The target is a DUF4387 domain-containing protein from Thermoprotei, possibly one domain of it: MVKLYEVARVIRTKNAGPFKLTIDIFLNDVNSYMKLKSKLSKELIAKLYNIREELIEGIYFVDSVLGVKITIIKDVPSDDLRCTDVYGAQQHGPLIDLELD

The starting binder is an antibody Fv, with a heavy chain (HC) and a light chain (LC): VH: QVQLVQSGGGLVQPGGSLRVSCAASGFTFTDYYMDWVRQAPGKGFEWVGRSRAKFADYTTEYAASVRGRFTISRHTSEDLLYLELNTVKTEDTAVYFCARVYPGTGGELRFTSPNDIWGQGTMVTVSS VL: DIQMTQSPSSVSASVGDRVIITCRASQGINNLLAWYQQKPGRAPRLLIYDASTLQSGVPSRFSGRGSGTEFTLTINSLQPEDFATYYCQQYFSSSTTFGGGTKVEIK

Co-folded model of the target and the binder:
Amino acid sequence: MVKLYEVARVIRTKNAGPFKLTIDIFLNDVNSYMKLKSKLSKELIAKLYNIREELIEGIYFVDSVLGVKITIIKDVPSDDLRCTDVYGAQQHGPLIDLELD
Amino acid sequence: QVQLVQSGGGLVQPGGSLRVSCAASGFTFTDYYMDWVRQAPGKGFEWVGRSRAKFADYTTEYAASVRGRFTISRHTSEDLLYLELNTVKTEDTAVYFCARVYPGTGGELRFTSPNDIWGQGTMVTVSS
Amino acid sequence: DIQMTQSPSSVSASVGDRVIITCRASQGINNLLAWYQQKPGRAPRLLIYDASTLQSGVPSRFSGRGSGTEFTLTINSLQPEDFATYYCQQYFSSSTTFGGGTKVEIK
């Protein structure tokens, strides 16, 4: 049983204008990257973030850097974020514990 | 003021056991990954292992050279990090440093990262 | 493991000199490289991370460059307090590794 935080190098979140959030994930190795690539879906991400699936604009895989980009459309402007505590303020909390096995 | 103050160490015979300690102050200890890194006399650095932060339930990882022999743990209410060296070998002779892992800036959480704060080091000598 | 090779192993220099230290990775590590300074009997000090970002409190005479497999640390005008051993570190892998060090000593 392998958690995402065990095999990722970094998770980055940033606002892409007032109504978009991007999440970048970079994996340590090809095997973990391929497992994540096979597991990720708009349905899974919508469940993890507790949002409607149509708010997931896309999931983009970049094999050469073992990277994943997830773009989420927000119902509210970027200034009005639900993740305000230290741990959740970076908006990567729902993904940290994702199981890859 | 952020600092790591180490204690323990000393002389131990091959096959023996020893614990080294690292006291954190000036930062929220439970939010940071923590590394142990060693430096053999006259040599460079070798990463020994890591304790992850509270969000990862303080799970650990180890270099192949020490896996199964060394144990990293925390006393989180006292802001203490431990390294237990068991079944020690002469090649374990080194100065052992605890080091804080740089977590990144806002909007970023790093799981691999450099070490921004270091303890003063604790000498462990494995000799008959 | 990713092997880090530093060169030179030592350099003799005078105050005011420009010193350049090189670090090479056995595979691409993007910009995930840090530089440390260590004086005898002391803990190392982080100088630069992500190849070129200066750590807070580090003098601007230190700079870093590179990506991929080749990286340099430059000390632009060597000061008396800069005589030390310098180490690079990769953190592309969670099994982080360090270079063998470069000793900068007084000429």

The site on the target combines a strand running from Arg9 to Thr13, the helix residues Tyr5, Glu6, His92 and Ile96, and the loop residues Ala8 and Asn28. The antibody lays CDR-H3 along the strand, while CDR-H2 and CDR-L3 sit to either side. Residues are numbered sequentially along each chain, without an antibody numbering scheme.

Every structure and outcome here comes from computation, and nothing has been measured. Each variant is compared with the template, meaning the best design so far.

## Variant 1: LC position 32

LC Leu32, in CDR-L1, only grazes target Arg9. What happens if we change Leu32 to Lys?

Prediction: The edit is strongly disfavored by the calculation, and the starting design remains the template. The variant has no reliable bound pose. Placing a positive charge near an arginine could be part of the trouble, but without a pose that is only a guess.

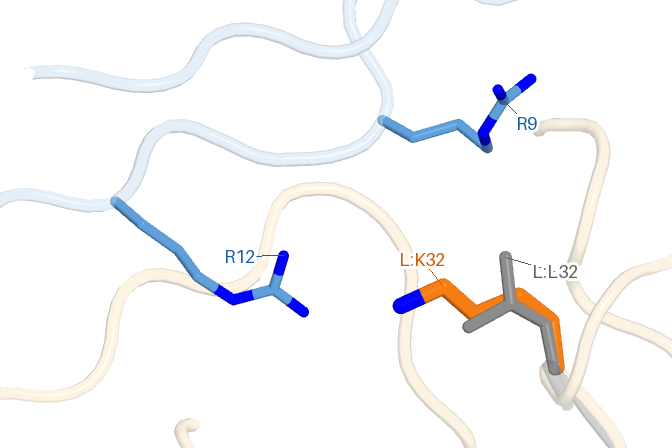
LC Leu32 to Lys, laid onto the template's pose near target Arg9 and Arg12, with the old side chain in gray, the new one in orange and target residues in blue. Dashes in these pictures mark polar contacts in a single prediction; the text goes by what most predictions agree on, which may be fewer bonds.

## Variant 2: LC position 30

LC Asn30, also in CDR-L1, has no consistent contact with the target. How does Asn30 to Ile fare?

Prediction: The modelled interaction gets stronger, and this variant becomes the template. LC Ile30 brushes against target Arg9. An arginine has a nonpolar stem beneath its charged tip, which may suit isoleucine, though so light a touch is only a partial explanation.

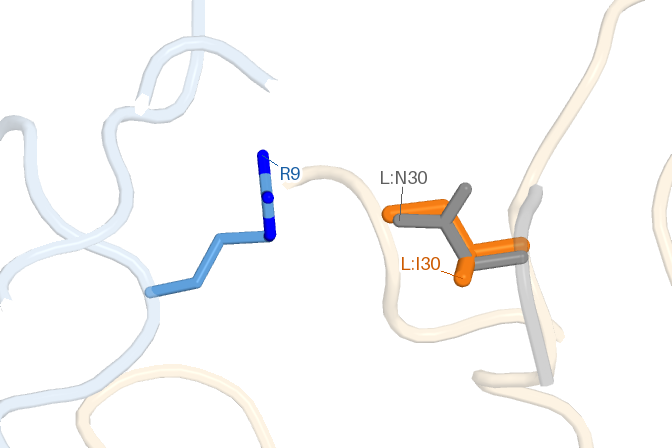
LC Asn30 to Ile, shown with target Arg9.

## Variant 3: HC position 112

HC Thr112, in CDR-H3, forms a backbone-to-backbone hydrogen bond with target Arg9. What does Thr112 to Ile do?

Prediction: The predicted effect is positive, so the edit joins LC Ile30 in the template. HC Ile112 packs against target Arg9, although the backbone bond is absent from this model. Nearby, LC Leu32 now rests against that arginine, and the backbone of LC Phe92 gains a hydrogen bond to it. Isoleucine keeps threonine's branched shape while dropping the hydroxyl, which plausibly helps both chains close around Arg9.

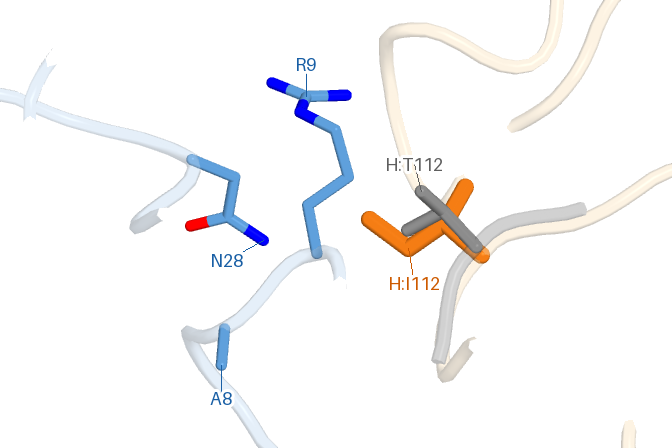
HC Thr112 to Ile, shown with target Ala8, Arg9 and Asn28.

## Variant 4: HC position 107

HC Gly107, in CDR-H3, uses its backbone to hydrogen-bond with both the backbone and the side chain of target Thr13. What follows from Gly107 to Arg?

Prediction: This variant is expected to be a weaker binder, and the template keeps its glycine. HC Arg107 retains the bond between backbones but loses the one to the threonine side chain, and gains nothing in exchange. Glycine can adopt backbone angles that other residues find costly, so it may fit this spot more easily.

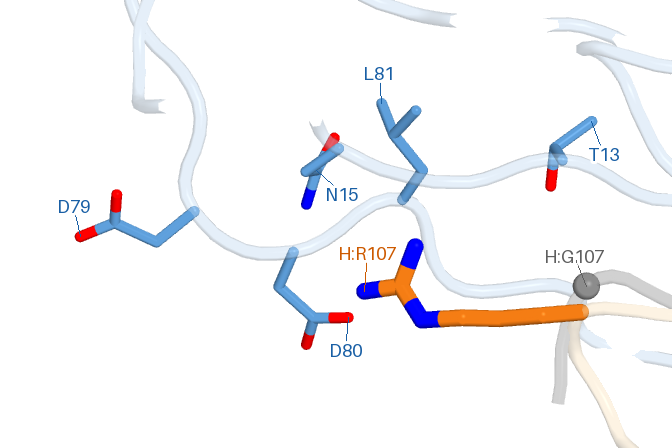
HC Gly107 to Arg, shown with target Thr13, Asn15, Asp79, Asp80 and Leu81.

## Variant 5: HC position 112

HC Ile112 lies against target Arg9. What is the effect of Ile112 to Tyr?

Prediction: The modelled interaction gets much weaker, so isoleucine stays. HC Tyr112 hydrogen-bonds to the backbone of target Glu6 and to target Asn28, and also packs against the latter. It no longer packs on Arg9, however. The position seems to suit a compact side chain that stays beside the arginine, and new hydrogen bonds need not make up for leaving it.

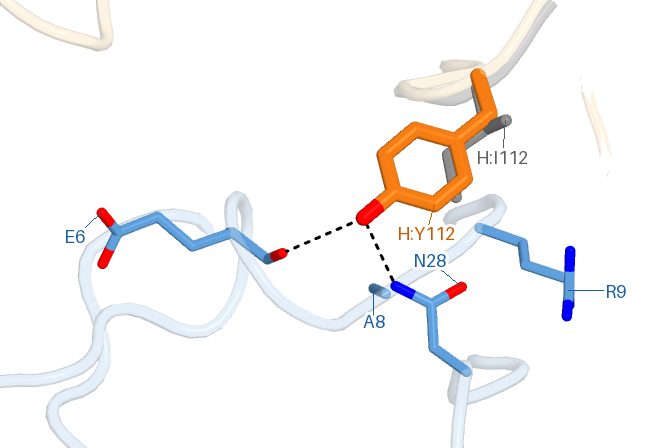
HC Ile112 to Tyr, shown with target Glu6, Ala8, Arg9 and Asn28.

## Variant 6: LC position 92

LC Phe92, in CDR-L3, packs against target Arg9 and hydrogen-bonds to it through its own backbone. How does the design respond to Phe92 to Glu?

Prediction: The edit is predicted to be harmful and is dropped. LC Glu92 keeps the backbone hydrogen bond and forms a salt bridge with target Arg9, but the packing is gone. An aromatic ring offers arginine a broad, flat surface. That is probably worth more here than a charge pair, which must compete with water.

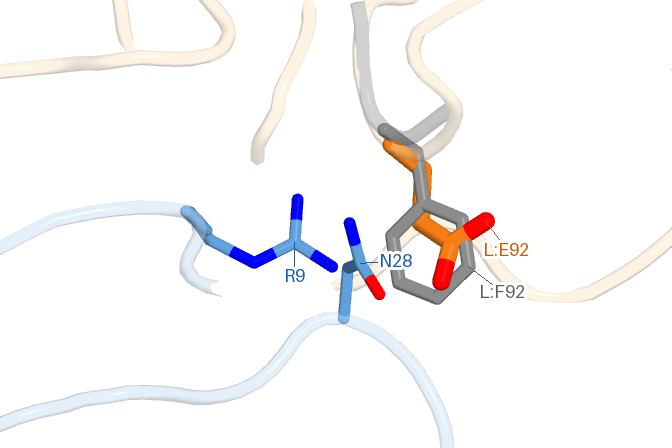
LC Phe92 to Glu, shown with target Arg9 and Asn28.

## Variant 7: HC position 111

HC Phe111, in CDR-H3, contacts target Tyr5, Ala8, Arg9, Val10 and Ile11, and its backbone hydrogen-bonds to that of Arg9. What comes of Phe111 to Gly?

Prediction: The predicted effect is strongly negative, and the template is unchanged. The calculation cannot place this variant on the target with confidence. Removing the ring presumably empties a largely nonpolar niche, and glycine may also loosen the loop where it pairs with the target strand.

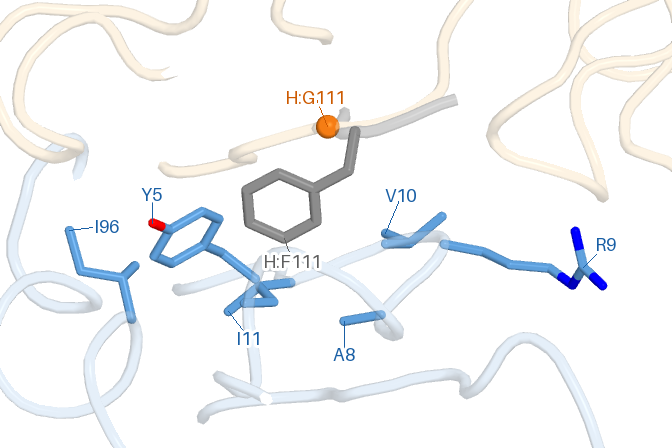
HC Phe111 to Gly, shown with target Tyr5, Ala8, Arg9, Val10, Ile11 and Ile96.

## Variant 8: HC position 52

HC Arg52, in CDR-H2, leans on target Tyr5. Where does Arg52 to Asn leave the design?

Prediction: The variant is expected to be a much weaker binder and is set aside. No dependable pose emerges. Arginine's long chain and flat, charged tip are good partners for an aromatic ring, whereas the short, neutral asparagine probably cannot cover the tyrosine in the same way.

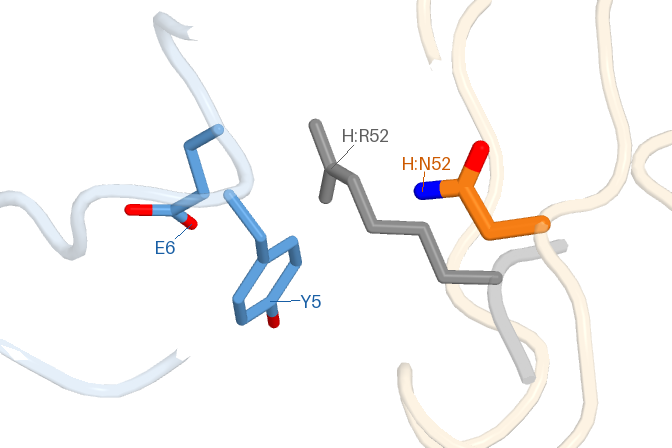
HC Arg52 to Asn, shown with target Tyr5 and Glu6.

## Variant 9: HC position 111

HC Phe111 still sits between target Tyr5 and the stretch from Ala8 to Ile11. What about Phe111 to Ser?

Prediction: The calculation strongly disfavors serine, so phenylalanine is retained. As with glycine, the binding pose is uncertain. Serine has ordinary backbone flexibility, which suggests that the missing ring is the main problem in both variants.

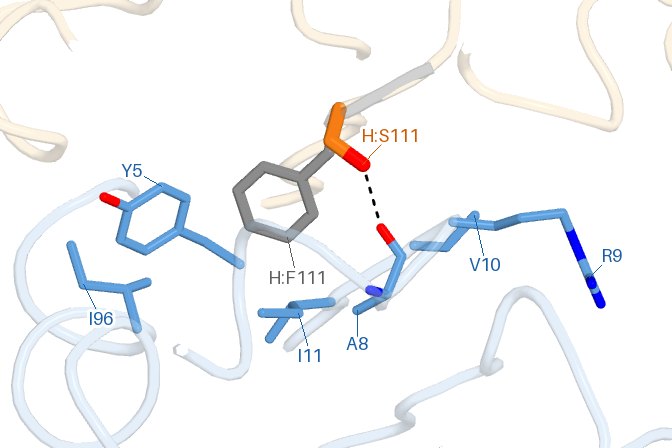
HC Phe111 to Ser, shown with target Tyr5, Ala8, Arg9, Val10, Ile11 and Ile96.

## Variant 10: HC position 55

HC Phe55, in CDR-H2, packs against target Tyr5 and Ile96. How does Phe55 to Pro turn out?

Prediction: The edit is predicted to be very harmful and is not carried forward. HC Pro55 loses both partners and makes only glancing contact with target Asp97. Proline is likely too small to span this hydrophobic patch, and its constrained backbone may reshape the loop as well.

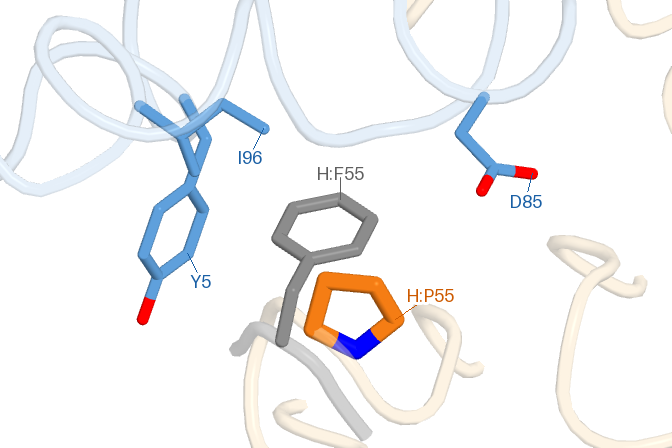
HC Phe55 to Pro, shown with target Tyr5, Asp85 and Ile96.

## Variant 11: LC position 32

In the current template, LC Leu32 rests against target Arg9. What happens with its isomer, in the edit Leu32 to Ile?

Prediction: The modelled interaction gets weaker, and leucine remains. LC Ile32 still packs on target Arg9, and HC Ile112 even gains a backbone-to-backbone hydrogen bond with that residue. These contacts do not account for the decline.

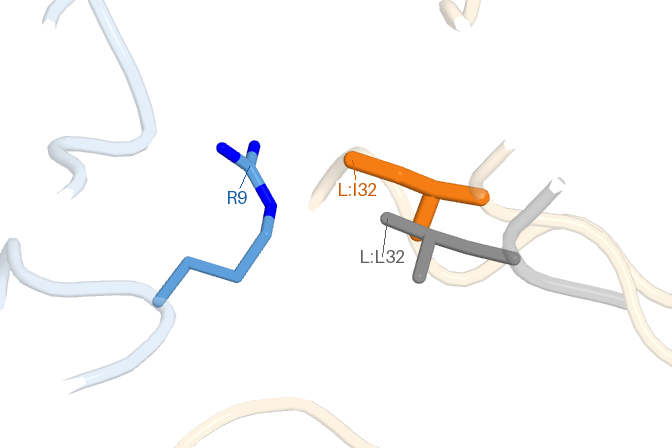
LC Leu32 to Ile, shown with target Arg9.

## Variant 12: HC position 31

HC Asp31, in CDR-H1, packs against target Tyr87, away from the strand. What does Asp31 to Met bring?

Prediction: The predicted effect is negative, so the template keeps aspartate. HC Met31 packs against the same tyrosine, leaving no clear explanation in the contacts. A greasier side chain beside an aromatic ring is not automatically a gain.

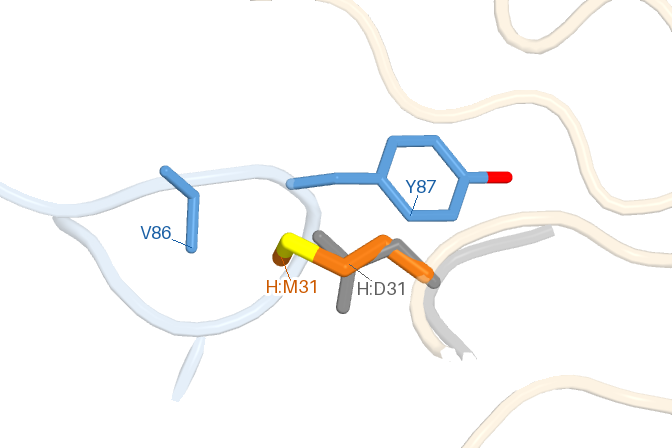
HC Asp31 to Met, shown with target Val86 and Tyr87.

## Variant 13: HC position 103

HC Pro103 lies in CDR-H3 and makes no lasting contact with the target. What is the result of Pro103 to Lys?

Prediction: The edit is favored by the calculation and enters the template, alongside LC Ile30 and HC Ile112. HC Lys103 has no lasting target contact either, so any benefit appears indirect. Replacing proline might let the loop settle more comfortably, but the contacts do not show this.

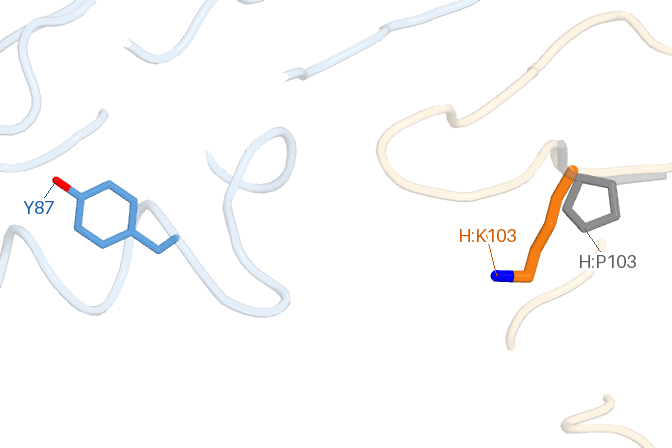
HC Pro103 to Lys, shown with target Tyr87.

## Variant 14: HC position 52

HC Arg52 continues to pack against target Tyr5. How does Arg52 to Gln compare?

Prediction: This variant is expected to be a weaker binder, and arginine stays. HC Gln52 only just reaches target Tyr5. Glutamine is longer than asparagine and its predicted penalty is milder, though on a different template. Both results suggest that arginine's reach, and perhaps its charge, suits the ring.

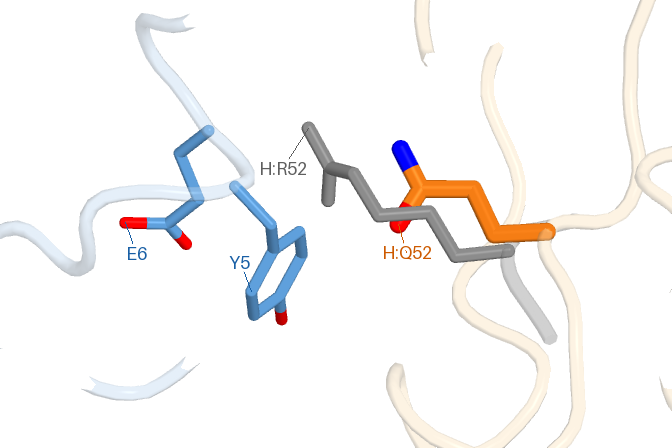
HC Arg52 to Gln, shown with target Tyr5 and Glu6.

## Variant 15: LC position 32

LC Leu32 packs against target Arg9 in a template that now carries LC Ile30, HC Lys103 and HC Ile112. What does Leu32 to Lys do in this setting?

Prediction: The edit is predicted to be harmless, but it brings no gain and the template stands. LC Lys32 merely skims target Arg9. Meanwhile, HC Arg110 loses both its packing on target Val10 and its closeness to the like-charged target Arg12, changes that may offset each other. The same edit carried a large predicted penalty in the starting design, so its effect seems to depend on the rest of the binder.

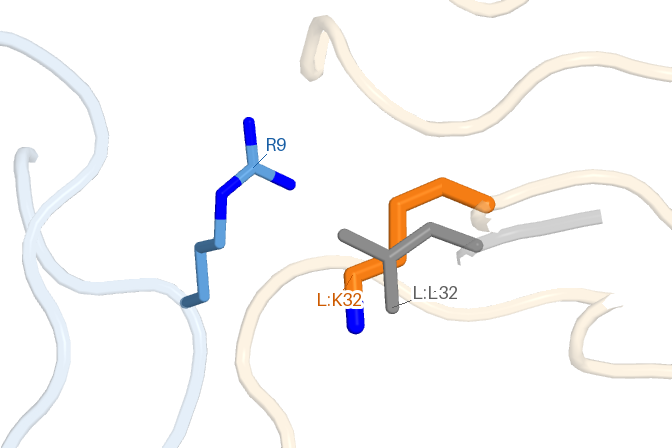
LC Leu32 to Lys, shown with target Arg9.

## The resulting design

The best design overall is variant 13, which combines LC Asn30 to Ile, HC Thr112 to Ile and HC Pro103 to Lys. It is expected to be a much stronger binder than the starting design, and its interface is modelled with confidence.

Its sequence is: VH: QVQLVQSGGGLVQPGGSLRVSCAASGFTFTDYYMDWVRQAPGKGFEWVGRSRAKFADYTTEYAASVRGRFTISRHTSEDLLYLELNTVKTEDTAVYFCARVYKGTGGELRFISPNDIWGQGTMVTVSS VL: DIQMTQSPSSVSASVGDRVIITCRASQGIINLLAWYQQKPGRAPRLLIYDASTLQSGVPSRFSGRGSGTEFTLTINSLQPEDFATYYCQQYFSSSTTFGGGTKVEIK

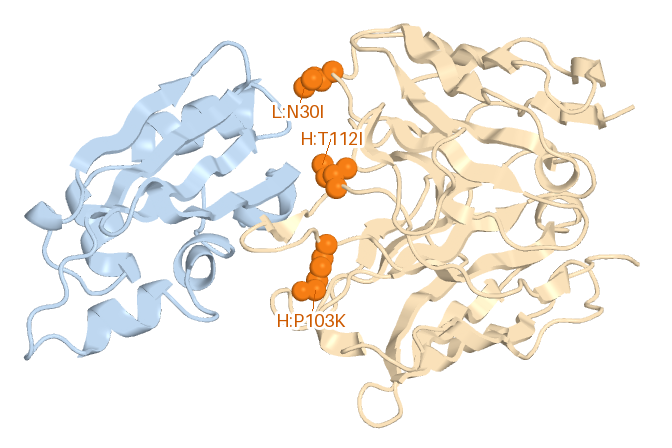
The whole final complex, with the target in pale blue, the binder in pale orange and the side chains that differ from the start as orange spheres.

## What this target wants

The predictions favor a CDR-H3 that pairs with the target strand through its backbone: HC Gly107 with Thr13, HC Leu109 with Ile11, and HC Phe111 and Ile112 with Arg9. HC Glu108 adds a salt bridge to target Arg12, and HC Leu109 also covers target His92 and Ile96, though neither binder position was varied.

Around target Tyr5 and Ile96, the calculation prefers large side chains, with aromatic rings at HC 111 and HC 55 and a long arginine at HC 52. Around target Arg9, it prefers nonpolar packing from isoleucine at HC 112, phenylalanine at LC 92 and leucine at LC 32, with isoleucine at LC 30 on the fringe. It also favors lysine over proline at HC 103, for reasons that remain unclear.

The predictions argue against shrinking the side chains that cover target Tyr5, putting arginine in place of HC Gly107, and trading the packing on target Arg9 for a salt bridge or for hydrogen bonds elsewhere.